The target is dephospho-CoA kinase from Candidatus Micrarchaeota.

Target sequence: MIIGLTGMPGSGKTTIAKYLKEKYGFSLVSMSDAVKEKMKSESVEINNDSLRSFSQGLRDKFGMDIAARLTTDYIKHRTDNICIDGIRGPDEIRYFKEHMDGRFYVIGLVSESETRYERLMDRGRADDPHTVEGLKERDQKEIRFGIPEALKIVDFAVSNTTSIEELEKKIDSIINSIKG

Starting binder: MSERLKRILELLEEIGVDPLEIMEFFEKQMVYKLDKQGFNPLEDPEKRKEYEEILEEYEKEFEEFLEKKKKQ

In silico complex, binder last:
Amino acid sequence: MIIGLTGMPGSGKTTIAKYLKEKYGFSLVSMSDAVKEKMKSESVEINNDSLRSFSQGLRDKFGMDIAARLTTDYIKHRTDNICIDGIRGPDEIRYFKEHMDGRFYVIGLVSESETRYERLMDRGRADDPHTVEGLKERDQKEIRFGIPEALKIVDFAVSNTTSIEELEKKIDSIINSIKG
Amino acid sequence: MSERLKRILELLEEIGVDPLEIMEFFEKQMVYKLDKQGFNPLEDPEKRKEYEEILEEYEKEFEEFLEKKKKQ
């Protein structure tokens, strides 16, 4: 089965991805992995700025679902369980639904913004903004990409307001529901 | 960007509403409905239908929220 994850930064996607890998043996694939492979094939040097520019150029030329198309091609011969991280728009979900032969399900994670910001500030990761204003600025970009619209068409929606253990129980219920 | 999202963002700009306020409204409403109503739409088709009803209710509340912002 293929599980896609979507949600705002700090909603719990990394926690779920880790849990799926450790308990259910999922392989993690990011949307950016497929974009990076395209960059390599075109001899484009990879860093944060070039990845952003290249990705935007692809979307300008080919549409908002281009990363999903590249990801589909990137994994098309795989038969193992895959978790796709980095789904940010409804066009990407639609593409995966149309091209994954009923193997694809998407989980949306929802948390209040203040809770998400507290989690991100407490973690202190070097690649995260270190001020609430920086976190809000990143959220603006994710909204414009389409995460709110993606969250409206997910197969499963999960709130993440309490403990990691409660979140894991919700994920177990989803996996059991898919398996039958 | 989808045509619907583009139209929404253009409307927000016209009436002076920050997209962050919209996301905060969405997150608050959806967390409340998913968690504190004791329902989880994740397990079966009947729960999926309940999730769709939540989205319809949200859309109505969202329109009311925008109307209030216009009058400000």

All structures and outcomes here are computed predictions, plausible but untested by experiment.

## Mutant 1

The binder swaps L5→F/P41→V/L42→G are predicted to stabilize the complex. In the first helix, F5 rests against the target's E149, as leucine did. In the loop after the second helix, V41 packs on the target's D155 and F156, while G42 gives up leucine's hold on F156. The swaps share the credit, and this mutant becomes the incumbent, the design to beat.

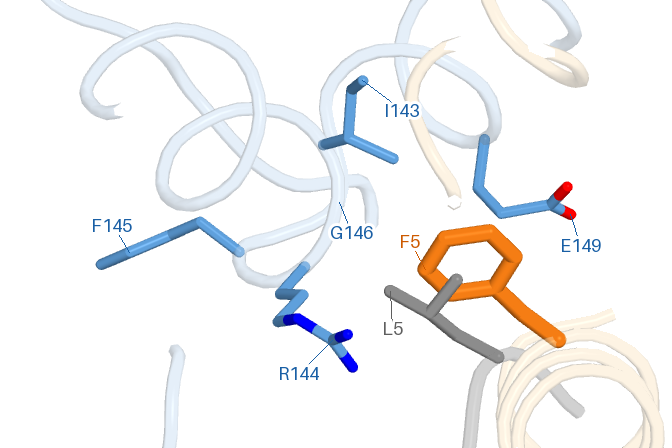
L5→F near the target's I143, R144 and E149, with the old side chain gray, the new one orange and target residues blue. Here and below, any dashes link polar atoms that lie close in one sampled model; only those that persist from model to model count as bonds in the text.

## Mutant 2

With L9→F/L20→F/E27→I, computed binding goes down sharply, and the model cannot place the binder reliably. L9 only grazed the target, but in the second helix L20 lay against target residues K136, D139 and Q140, and E27 formed a salt bridge with the target's R116. Isoleucine cannot pair with arginine, a plausible contributor to the loss.

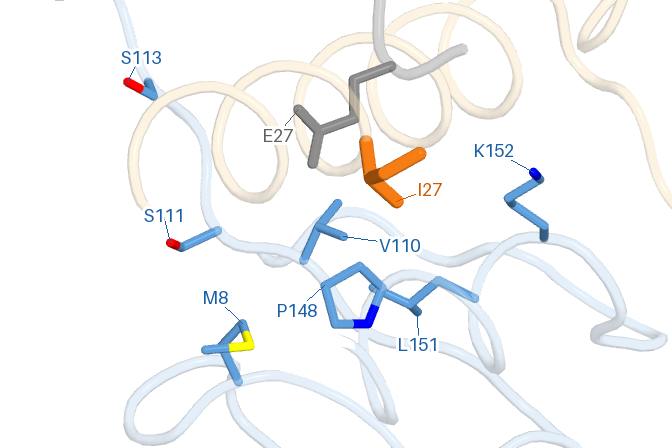
E27→I among the target's V110, S111 and S113.

## Mutant 3

D35→L/V41→T/E59→A is far inferior by the score, and its position on the target is uncertain. D35, in the second helix, hydrogen-bonded to the target's S159 and T161, and E59, in the third, paired with its K152. Neither replacement can do the same, while threonine makes a packing position more polar.

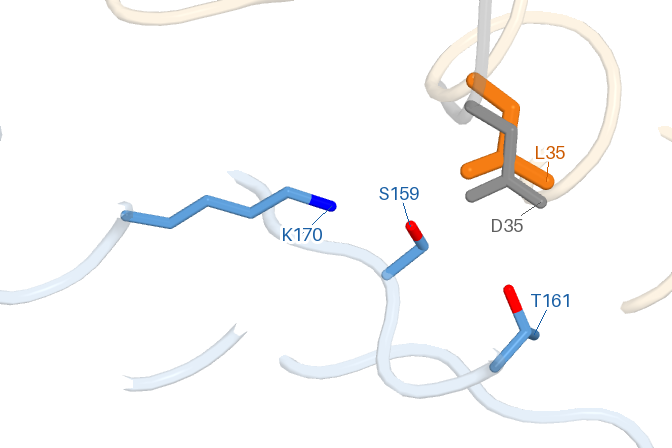
D35→L beside the target's S159, T161 and K170.

## Mutant 4

The predicted effect of Y51→E/Y58→Q is strongly negative, and no dependable docking emerges. In the third helix, Y51 hydrogen-bonded to the backbone of the target's L151 and packed on its V154 and A157, whereas Y58 hardly reached the target. A charge in place of the ring at 51 is the likelier problem.

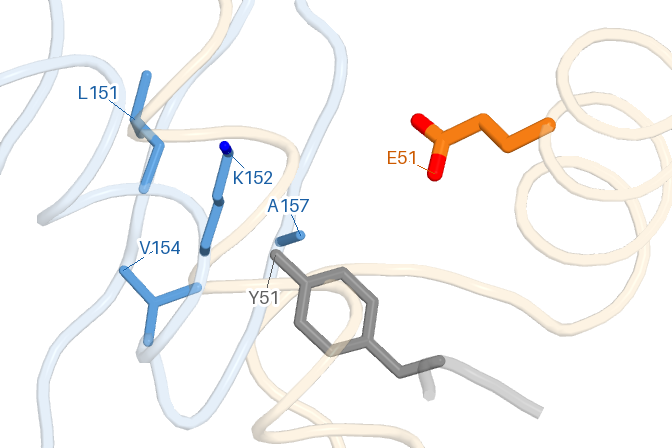
Y51→E, laid onto the earlier pose, near the target's L151, V154 and A157.

## Mutant 5

Computed binding goes up with L20→N/E59→M, the new incumbent. N20 has fewer packing partners than leucine, but its amide hydrogen-bonds to the backbone of the target's K136, which may suit this polar patch. M59 exchanges a salt bridge for packing along the target's P148, E149 and K152, so that charge pair appears dispensable.

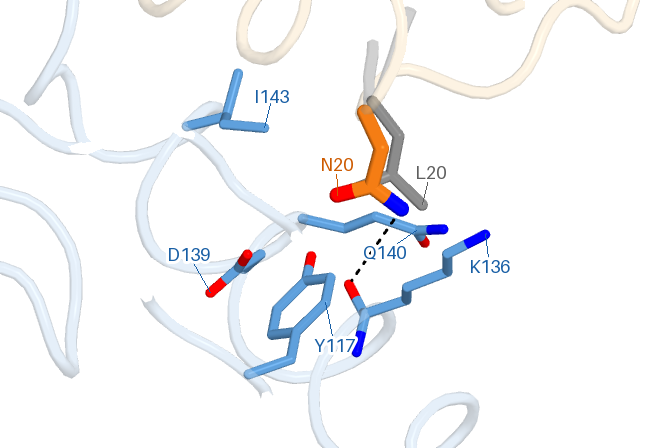
L20→N beside the target's K136, D139 and Q140.

## Mutant 6

E43→Y/Y51→E is predicted to destabilize the complex greatly. Loop residue 43 packs on the target's F156 before and after, but E51 keeps none of tyrosine's contacts. Suspicion again falls on position 51.

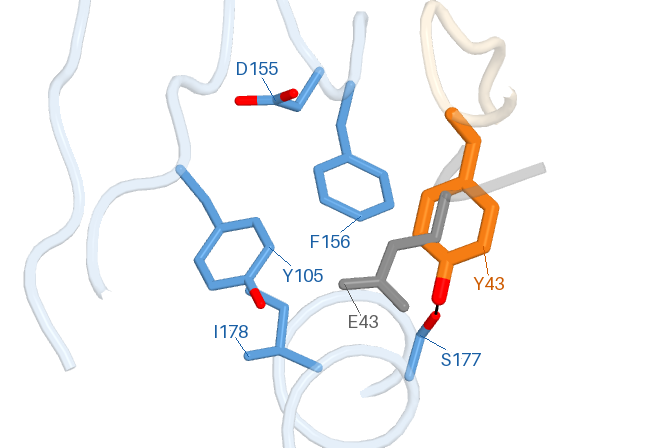
E43→Y near the target's D155, F156 and S177.

## Mutant 7

For E13→R/F26→Y/E27→K, computed binding goes down steeply, leaving the arrangement unresolved. F26, in the second helix, only brushed the target. E13, in the first, paired with the target's R144, and E27 with its R116. Reversing both charges probably turns attraction into repulsion.

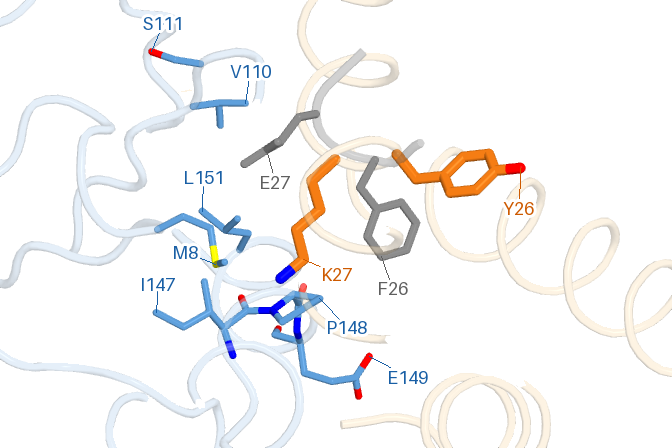
E27→K and F26→Y, laid onto the earlier pose, near the target's V110, S111 and P148.

## Mutant 8

V41→A/E56→Y proves far inferior by the score. Residue 41 touches the target only lightly in either form. In the third helix, Y56 loses glutamate's salt bridge to the target's K152 and finds no other partner, which may explain part of the drop.

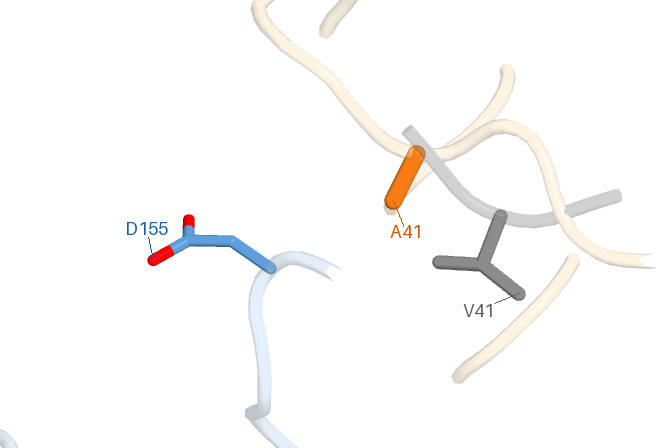
V41→A by the target's D155, with the old binder laid onto the new pose.

## Mutant 9

P19→N/N20→L/G42→L has a large negative predicted effect. Residue 19, at the start of the second helix, still rests on the target's Q140. Both restored leucines regain packing, but the hydrogen bond from position 20 disappears, as does E27's side-chain bond to the target's S113. More packing evidently need not mean a better design.

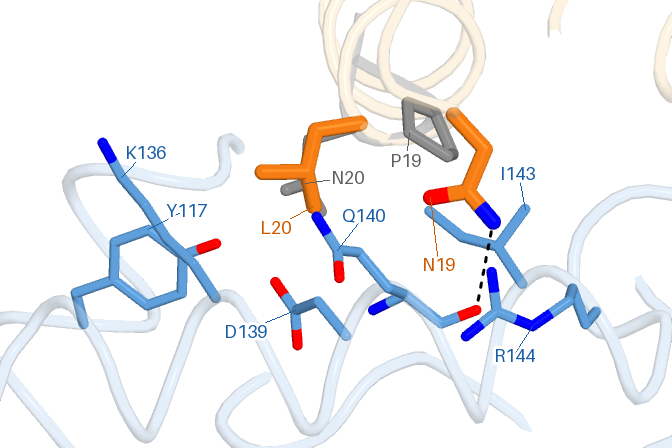
N20→L and P19→N near the target's K136, D139 and Q140.

## Mutant 10

The swaps F5→H/P19→V/V31→N are predicted to destabilize the complex severely, and no trustworthy placement remains. F5 lay on target residues I143, P148 and E149, P19 on Q140, and the second helix's V31 on V110, S111, E112 and T161. Polar replacements at 5 and 31 may fit these packing sites poorly.

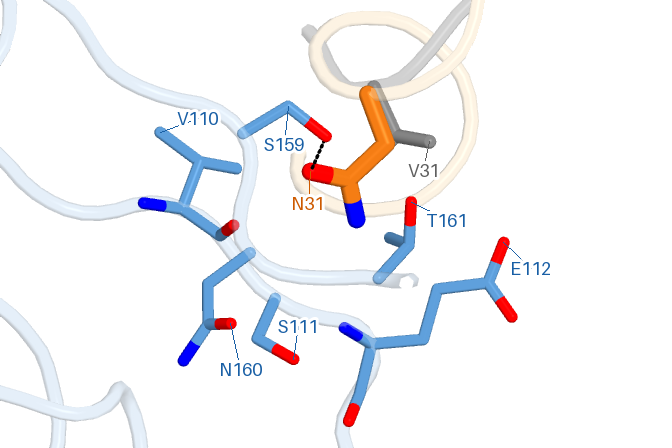
V31→N among the target's V110, S111, E112 and T161.

## Mutant 11

Computed binding goes far down with F5→I/E24→G/E27→R, and the model settles on no clear pose. Position 5 loses its ring, and glycine may loosen the second helix where E24 skimmed the target. R27 brings a positive charge to a site that paired with the target's R116.

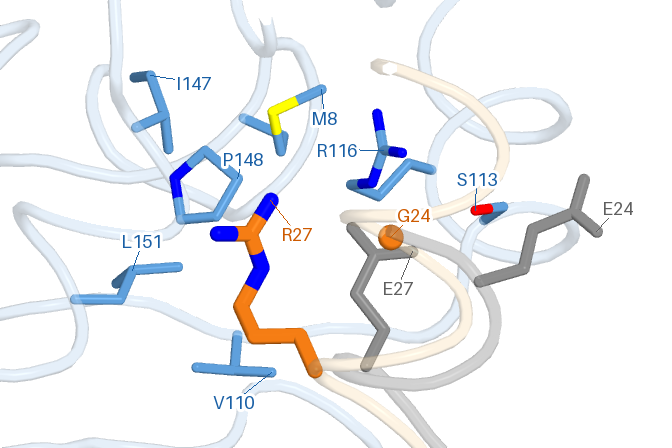
E27→R and E24→G, laid onto the earlier pose, near the target's S113 and R116.

## Mutant 12

E13→D/F26→L is superior by the score and takes over as incumbent. The shorter D13 keeps the salt bridge to the target's R144, and L26 grazes its P148 as phenylalanine did. Although V41 now packs on the target's F156, the contacts do little to explain the gain.

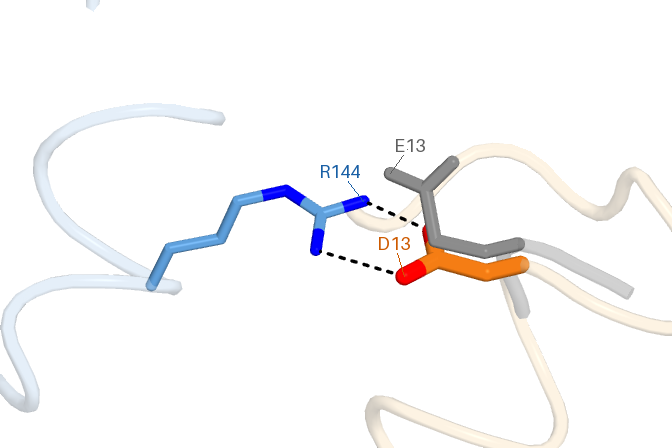
E13→D beside the target's R144.

## Mutant 13

The predicted effect of F5→W/P19→N/E56→P is heavily negative. W5 keeps the target's P148 but loses its E149, while N19 adds a hydrogen bond to the backbone of the target's Q140. P56 gives up the salt bridge to the target's K152 and may also distort the third helix.

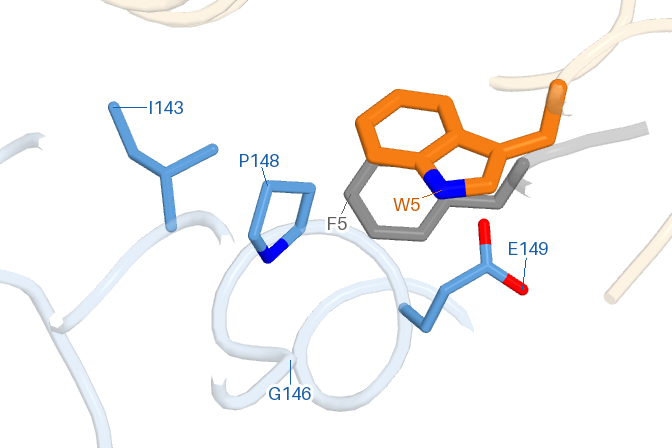
F5→W near the target's G146, P148 and E149.

## Mutant 14

I22→F/F39→G/N40→M is predicted to stabilize the complex and replaces the incumbent. F22, in the second helix, reaches the target's P148. Loop residues 39 and 40 previously made no lasting contact. Now the backbone of G39 hydrogen-bonds to the target's S159 and K170, and M40 packs on its V158, K170 and I174. Glycine's small size and flexibility plausibly let the loop settle against the target's strand, though no swap is tested alone.

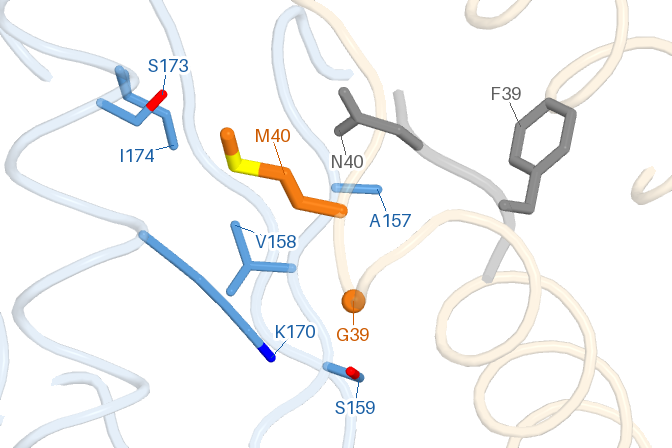
N40→M and F39→G near the target's V158, S159, K170 and I174, with the old binder laid onto the new pose.

## Mutant 15

With K36→E/Y51→F, computed binding goes down a long way. Residue 36, in the second helix, has no steady target partner either way. F51 still packs on the target's A157 but lacks the hydroxyl that bonded to the backbone of its L151. That bond probably matters, although the charge reversal at 36 could contribute.

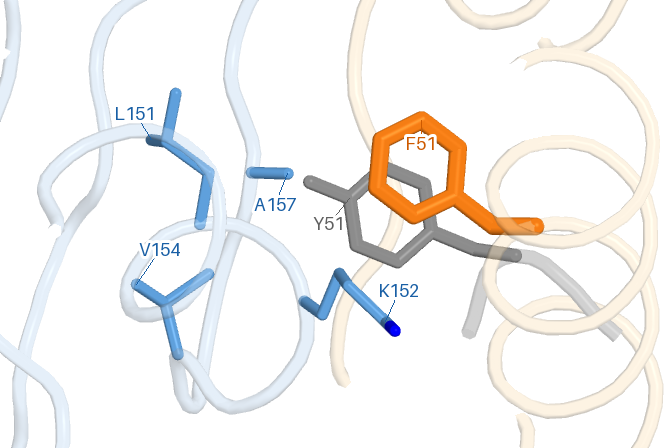
Y51→F near the target's L151, V154 and A157.

## Mutant 16

G39→M/Y51→R is inferior by the score. M39 loses glycine's backbone bonds, and neighboring M40 and V41 shed contacts too, consistent with the loop lifting away. R51 trades tyrosine's bond for others to the backbone of the target's V154 and D155, which may soften the loss.

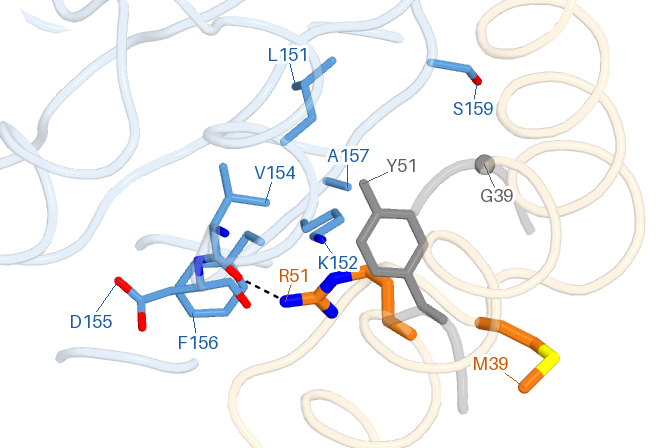
Y51→R and G39→M near the target's L151, V154, D155 and S159.

## Mutant 17

Y32→K/E52→K leaves computed binding about level, so the incumbent stays. Residue 32, in the second helix, makes no steady target contact, and residue 52, in the third, only skims the target's K152 and I153 with either charge. Both seem peripheral.

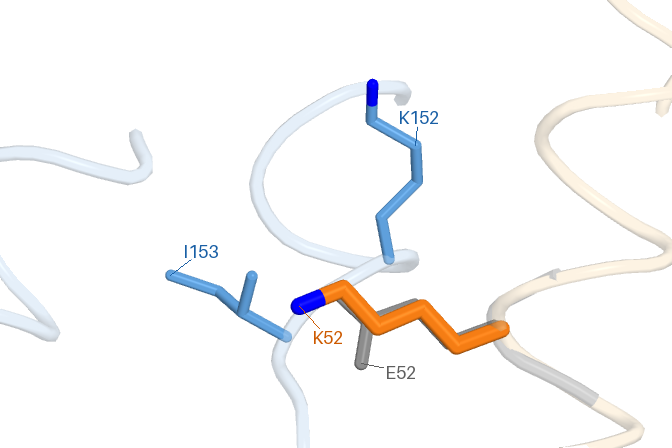
E52→K near the target's K152 and I153.

## The resulting design

The best design is mutant 14, which also carries the swaps of mutants 1, 5 and 12. It is far superior to the start by the score, with a confidently predicted interface.

Final binder: MSERFKRILELLDEIGVDPNEFMEFLEKQMVYKLDKQGGMVGEDPEKRKEYEEILEEYMKEFEEFLEKKKKQ

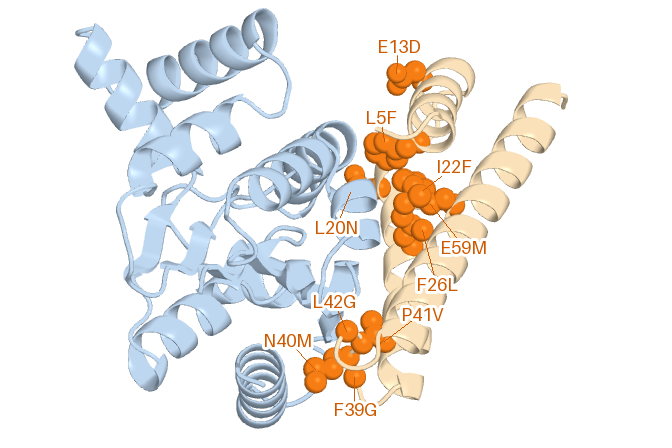
The final complex, with the target pale blue, the binder pale orange and side chains that differ from the start as orange spheres.

## What the target wants

Because the swaps come in groups, preferences at single positions are inferences. The predictions favor acidic binder residues at 13, 27 and 56, facing the target's R144, R116 and K152. They also favor hydrogen bonding from N20 to the target's Y117 and K136, from D35 to its S159 and T161, and from Y51 to its L151 backbone.

For packing, they favor F5, F22, M23 and M59 around the target's P148, and V31 by its V110. In the binder's loop, they favor G39 and V41 lying along the target's strand, with M40 reaching its V158 and I174.

They argue against removing or reversing those acidic charges, replacing F5 or Y51 even with other aromatics, adding bulk at 39, and placing proline or glycine within the helices.